Q: The target is translation initiation factor IF-1 2: MAADDHIEMEGVVEEALPGTLFRVVLENGHEVLAHLCGKMRKFRIRVLPGDKVTVHISPYDLTKGRIARRTTTPSGGPRPARSGNRR
The starting binder is a nanobody, numbered sequentially along its chain: EVQLVESGGRLVRTGGSLRLSCAASGLTSSRYSTSWFRQAPGKEREVVADISNRNGKTWHADFVKGRFTISRDNAKNTVYLQMNSLKPEDTAVYYCARIELRRTSGTTHWGQGTQVTVSS

Predicted starting complex, target first:
Amino acid sequence: MAADDHIEMEGVVEEALPGTLFRVVLENGHEVLAHLCGKMRKFRIRVLPGDKVTVHISPYDLTKGRIARRTTTPSGGPRPARSGNRR
Amino acid sequence: EVQLVESGGRLVRTGGSLRLSCAASGLTSSRYSTSWFRQAPGKEREVVADISNRNGKTWHADFVKGRFTISRDNAKNTVYLQMNSLKPEDTAVYYCARIELRRTSGTTHWGQGTQVTVSS
Repeated sequence: MAADDHIEMEGVVEEALPGTLFRVVLENGHEVLAHLCGKMRKFRIRVLPGDKVTVHISPYDLTKGRIARRTTTPSGGPRPARSGNRR
Repeated sequence: EVQLVESGGRLVRTGGSLRLSCAASGLTSSRYSTSWFRQAPGKEREVVADISNRNGKTWHADFVKGRFTISRDNAKNTVYLQMNSLKPEDTAVYYCARIELRRTSGTTHWGQGTQVTVSS
């Protein structure tokens, strides 16, 4: 069927969970359980609580999502730094 | 256990308006959202709009944007879908859904559905 039928939303990772699963709070306050997409797993991209992410959600099942990429804060905010940034 | 009862579905003319209601009982958590889905004959049930219980923010699918509005009345524990400028394509069974997450799993609770029919 329509292979890429999805909703794309920004969110913030709230919690890393067992089984490479993440709880993400979306910009509209909706929460989903998401896995990293295949590309992020292939390139070993790490995602941590507090990271901003783009999530793909099925319009047919709102409990699950797929983290498509880690995003940055575009204006006015601190830029992400490699491992050297204290938090 | 969560119970959801939809009401308000009926036959309306093209261009008309209708408000659906979803009354909920049996709530045990504040960490959930409520959605409206619809299912036209021969199609999969798909999300139309969502409202977060947490902060009240809403989301609407592009195909209903500007025409449908989801809202909530906390005192009545009821979620509404105001549907304006109705088209024959909006004909479907409309379902209220409660999306609750546990730590490592999610559950969707469905109502029984209410039929909306839009005549030309």
Where do they meet?

A: The nanobody's CDR loops cover target strand residues including I7, M9, L17, R23 and G29 through L33, along with loop residue N28. Its framework lies against the target loop running from P59 to T63. All structures and binding effects here are computed predictions, with no laboratory measurement behind them.

Q: The first round combines R31N in CDR1 with S35V. What happens?

A: Computed binding goes down sharply, and the starting design remains the current lead. Binder R31 forms salt bridges with target E14 and E31, while S35 only grazes target L62. Asparagine cannot make those bridges, but the variant has no reliable pose, and neither edit can be blamed alone.

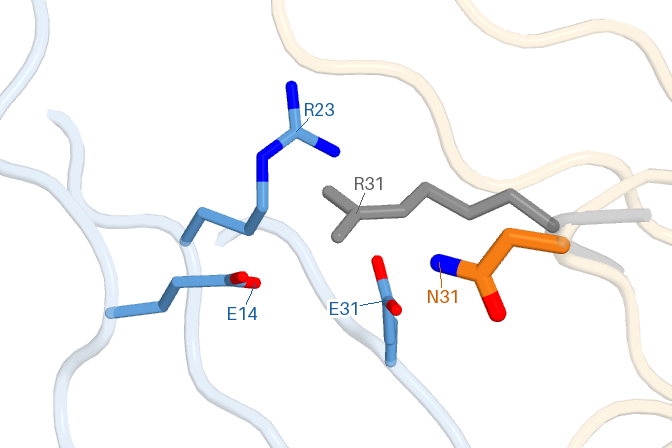
R31N is overlaid on the earlier pose, with the old side chain gray, the new one orange, and target E14, R23 and E31 blue. These views use one predicted model apiece and draw its polar contacts as dashes; some don't hold up in repeat predictions, and the text doesn't count them.

Q: What about D50W in CDR2?

A: It is a better predicted binder and becomes the current lead. Aspartate hydrogen-bonds to target H30, whereas tryptophan spreads across target I7, M9, N28, H30 and L62. A broad ring probably suits this largely nonpolar patch more than a small charged group does. Elsewhere, binder L101 gains contact with target R23, and binder R103 loses a backbone hydrogen bond to it.

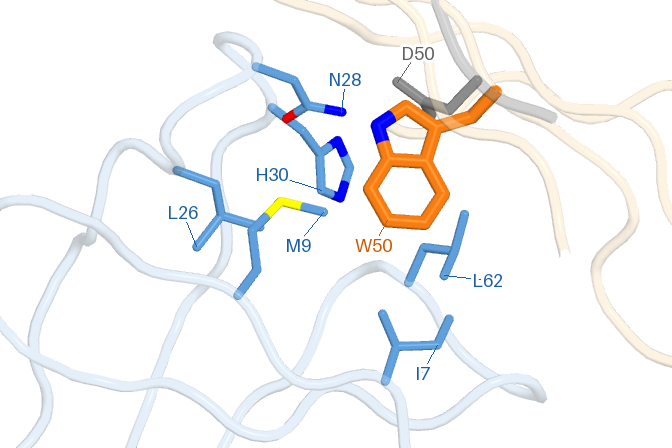
D50W is shown with target I7, M9, L26, N28, H30 and L62.

Q: And S52T, in the same loop?

A: Computed binding goes up, so this edit is carried forward too. Both side chains rest against target G29, but the hydrogen bond moves from the backbone of G29 to that of N28. Binder N55 also gains a bond to that backbone, while R54 loses contact with target V25. The added methyl group may adjust how the loop sits.

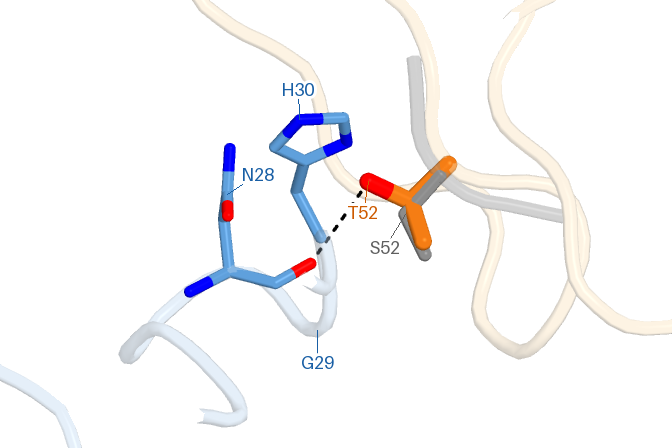
S52T is shown with target N28, G29 and H30.

Q: What does W50D do on that background?

A: It underperforms badly in silico, and W50 stays. Aspartate only skims target N28, H30 and L62 and no longer reaches I7 or M9. Binder T52 gains contact with target H30, but N55 loses its hydrogen bond. This supports the idea that the patch needs covering.

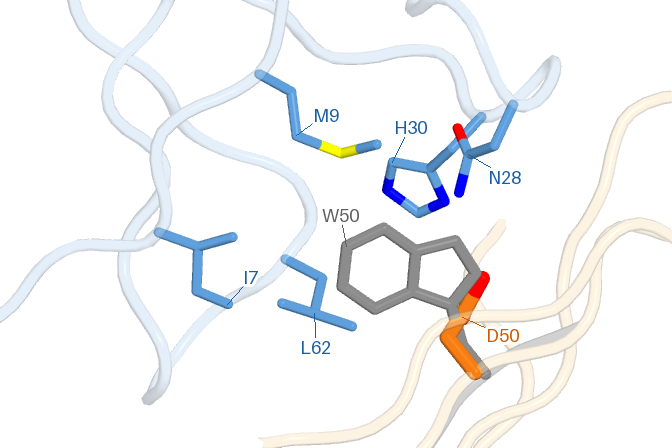
W50D appears beside target I7, M9, N28, H30 and L62.

Q: How does T52Q fare?

A: It is a poorer predicted binder and is dropped. Glutamine hydrogen-bonds to the target backbone at G29 instead of N28, and lies against G29 and H30. Despite the added contact, a long, flexible side chain may fit less comfortably here than a short one.

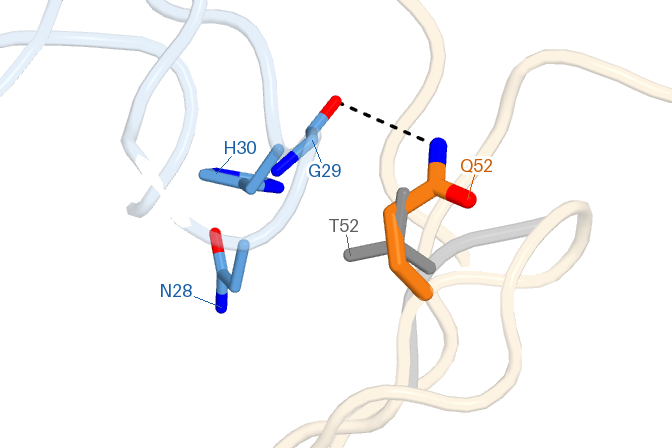
T52Q appears beside target N28, G29 and H30.

Q: What comes of pairing L101I and S105T in CDR3?

A: The pair outperforms the current lead in silico and takes its place. Isoleucine keeps leucine's contacts with target E31, V32, L33 and T63 and also meets R23. Binder residue 105 only brushes target L33 either way, while T104 gains contact with target L17. The branched side chains may settle the loop, though their contributions cannot be separated.

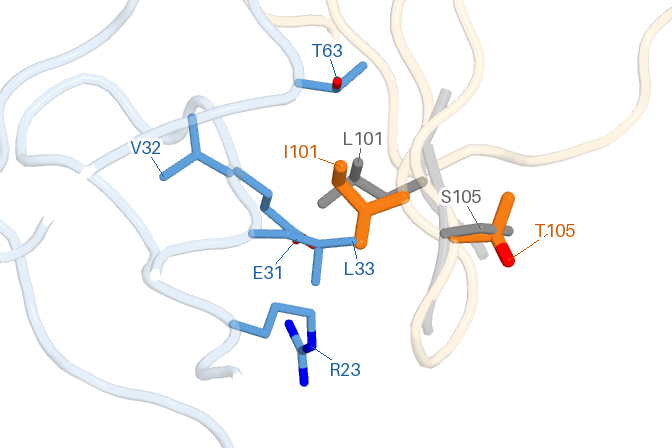
L101I and S105T are shown with target R23, E31, V32, L33 and T63.

Q: What about T34I in CDR1?

A: Computed binding is essentially unchanged, so T34 stays. Neither side chain makes a consistent contact with the target, which probably explains the indifference.

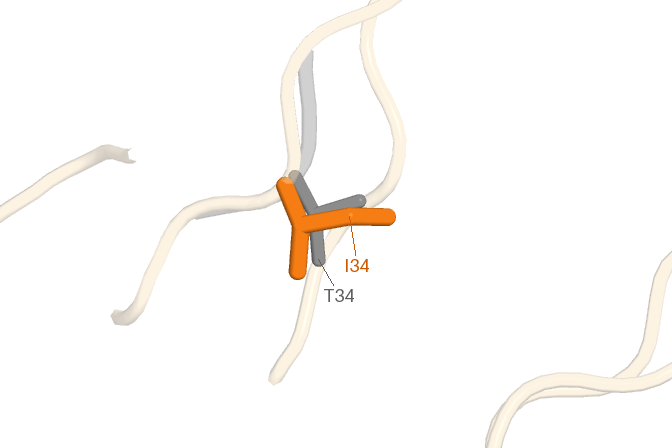
T34I is shown with no target residue near enough to draw.

Q: And R103Y in CDR3?

A: It ties with the current lead in silico and is not adopted. Arginine has only glancing contact with target L17, P18 and L33, while tyrosine settles against L17 and P18. A ring seems suited to those nonpolar residues, so the contacts do not explain the lack of gain.

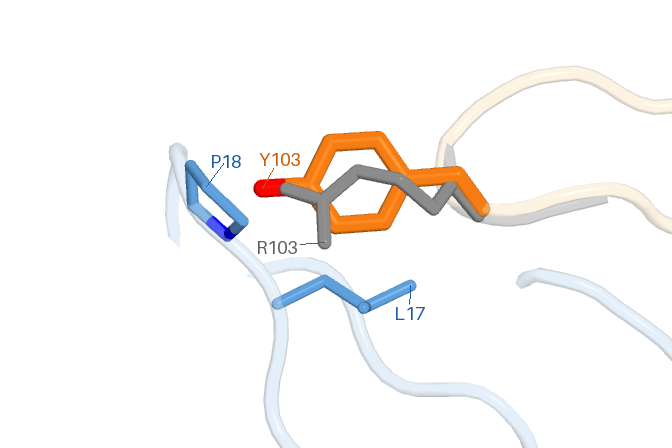
R103Y is drawn with target L17 and P18.

Q: What does S33T in CDR1 do?

A: Computed binding holds level, and S33 stays. Threonine keeps the hydrogen bond to target H30 and also presses against it. Binder T52 and W59 gain contacts with target H30 and M9 respectively, but N55 loses its bond to target N28, so the changes may cancel.

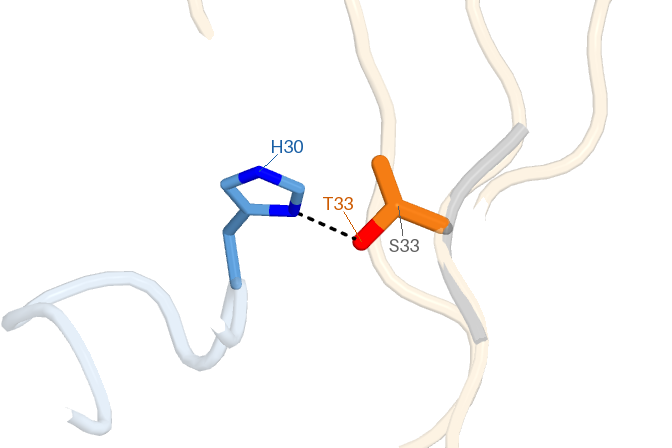
S33T is drawn with target H30.

Q: How about R54H in CDR2?

A: It is a comparable predicted binder, and the current lead stands. Arginine's salt bridge with target E31 gives way to histidine contact with target G29, and binder R31 no longer sits near the like-charged target R23. Either the bridge contributes little or these changes offset its loss.

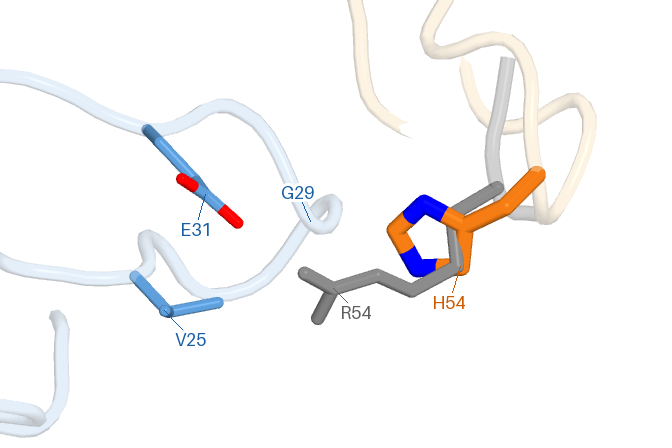
R54H appears with target V25, G29 and E31.

Q: What happens when S33L and W50D come together?

A: Computed binding goes down steeply, and both edits are discarded. No dependable pose emerges, so the new contacts are unknown. The edits remove the hydroxyl that bonds to target H30 and the ring that covers the neighbouring patch. W50D was already very costly alone, so this round says little about leucine at binder position 33.

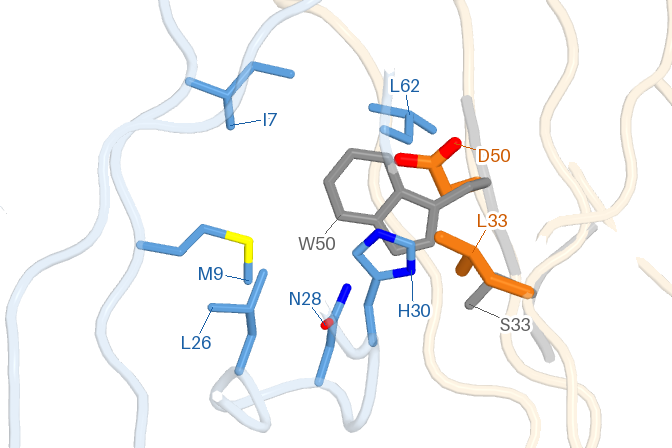
W50D and S33L are overlaid on the earlier pose with target I7, M9, L26, N28, H30 and L62.

Q: And I101F in CDR3?

A: It underperforms in silico, so I101 stays. Phenylalanine retains target E31 and V32 but loses R23, L33 and T63, and binder W50 loses contact with target N28. The rigid ring probably fits poorly in a space that accepts leucine or isoleucine.

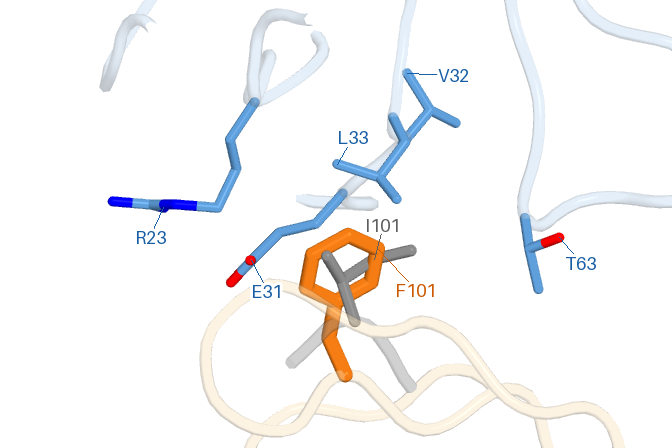
I101F appears with target R23, E31, V32, L33 and T63.

Q: What about T104S, further along that loop?

A: Computed binding stays about the same, and T104 is retained. Threonine rests against target L17 and L21, whereas serine only skims these, P18 and L33. The contact that comes with the methyl group appears dispensable.

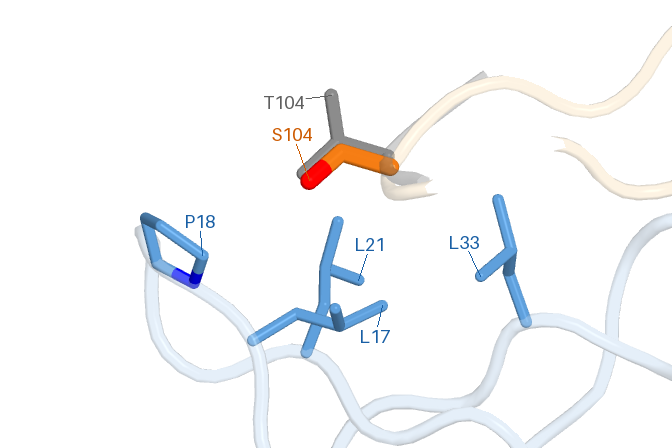
T104S is shown with target L17, P18, L21 and L33.

Q: What does T52S do at this stage?

A: It performs on a par in silico, so T52 stays. The hydrogen bond returns to the backbone of target G29, and binder N55 loses its bond to target N28. In exchange, binder R54 meets target V25 and G29, and binder W59 meets target M9. Threonine's earlier advantage may depend on the surrounding sequence, since CDR3 has changed in between.

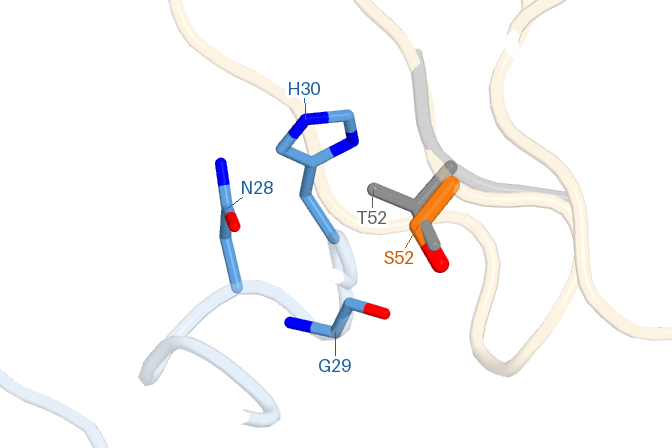
T52S is shown with target N28, G29 and H30.

Q: And T52S together with E100D in CDR3?

A: That is a poorer predicted binder and is set aside. Serine again bonds to the target backbone at G29 instead of N28. Binder E100 just reaches target T63, while the shorter aspartate has no consistent contact. Because T52S alone is neutral, E100D is the likely cause, at least alongside serine, though so faint a contact hardly explains it.

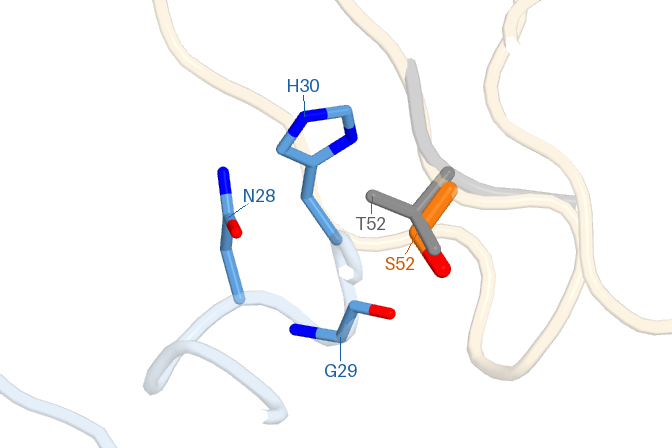
The T52S edit of this pair is drawn with target N28, G29 and H30.

Q: How does K57N in CDR2 fare?

A: Computed binding hardly moves, and K57 stays. Both side chains lie against target N28. Binder T52 gains contact with target N28 and H30, while R54 loses its salt bridge to target E31, again suggesting that this bridge is replaceable.

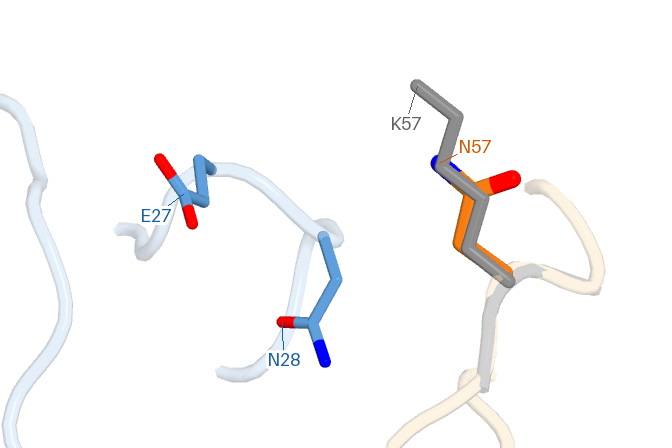
K57N is drawn with target E27 and N28.

Q: What about the charge reversal R31E in CDR1?

A: It is a similar predicted binder and is not kept. Arginine pairs with target E31 but also sits near the positive target R23, whereas glutamate merely grazes target E31. Losing an attraction and a repulsion together may balance out. Loss of arginine alone therefore seems unlikely to explain the first round, although the background differs.

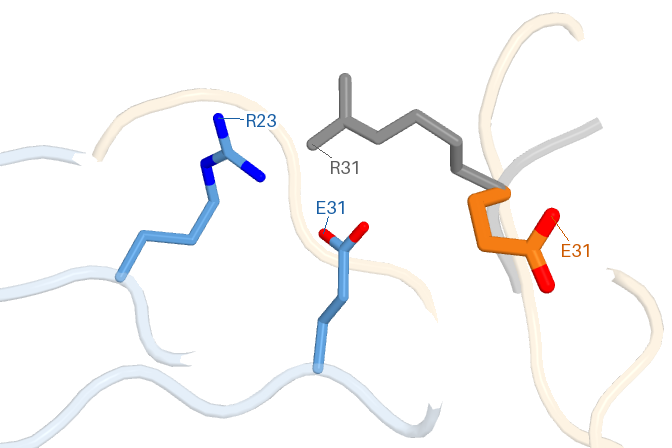
R31E is drawn with target R23 and E31.

Q: Which design comes out ahead overall?

A: The one carrying D50W, S52T, L101I and S105T. It is a far better predicted binder than the start, with a confidently modelled interface.
Its sequence is: EVQLVESGGRLVRTGGSLRLSCAASGLTSSRYSTSWFRQAPGKEREVVAWITNRNGKTWHADFVKGRFTISRDNAKNTVYLQMNSLKPEDTAVYYCARIEIRRTTGTTHWGQGTQVTVSS

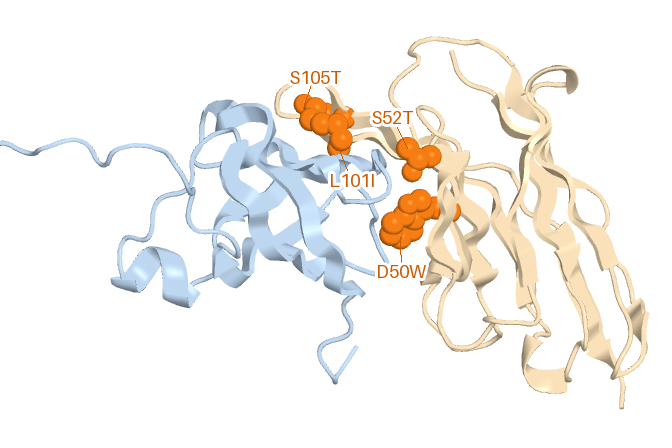
The whole complex shows the target in pale blue and the binder in pale orange, with side chains that differ from the start as orange spheres.

Q: So what does this target want from a binder?

A: Most clearly, the predictions favor a large aromatic side chain, tryptophan, at binder position 50, covering target I7, M9, N28, H30 and L62. They also favor a branched aliphatic residue at 101 against target E31 through L33, and a small hydroxyl residue at 52 bonding to the target backbone at N28 or G29. Serine or threonine at binder position 33 supplies a hydrogen bond to target H30.

Binder I99 and framework residues F37, E44, E46 and V47 hold the target loop from P59 to T63 in the model, but no edit probes them. Binder positions 31, 34, 54, 57, 103 and 104 each tolerate the single edit tried. The predictions argue against aspartate at 50, glutamine at 52, phenylalanine at 101, the R31N and S35V pair, and probably aspartate at 100.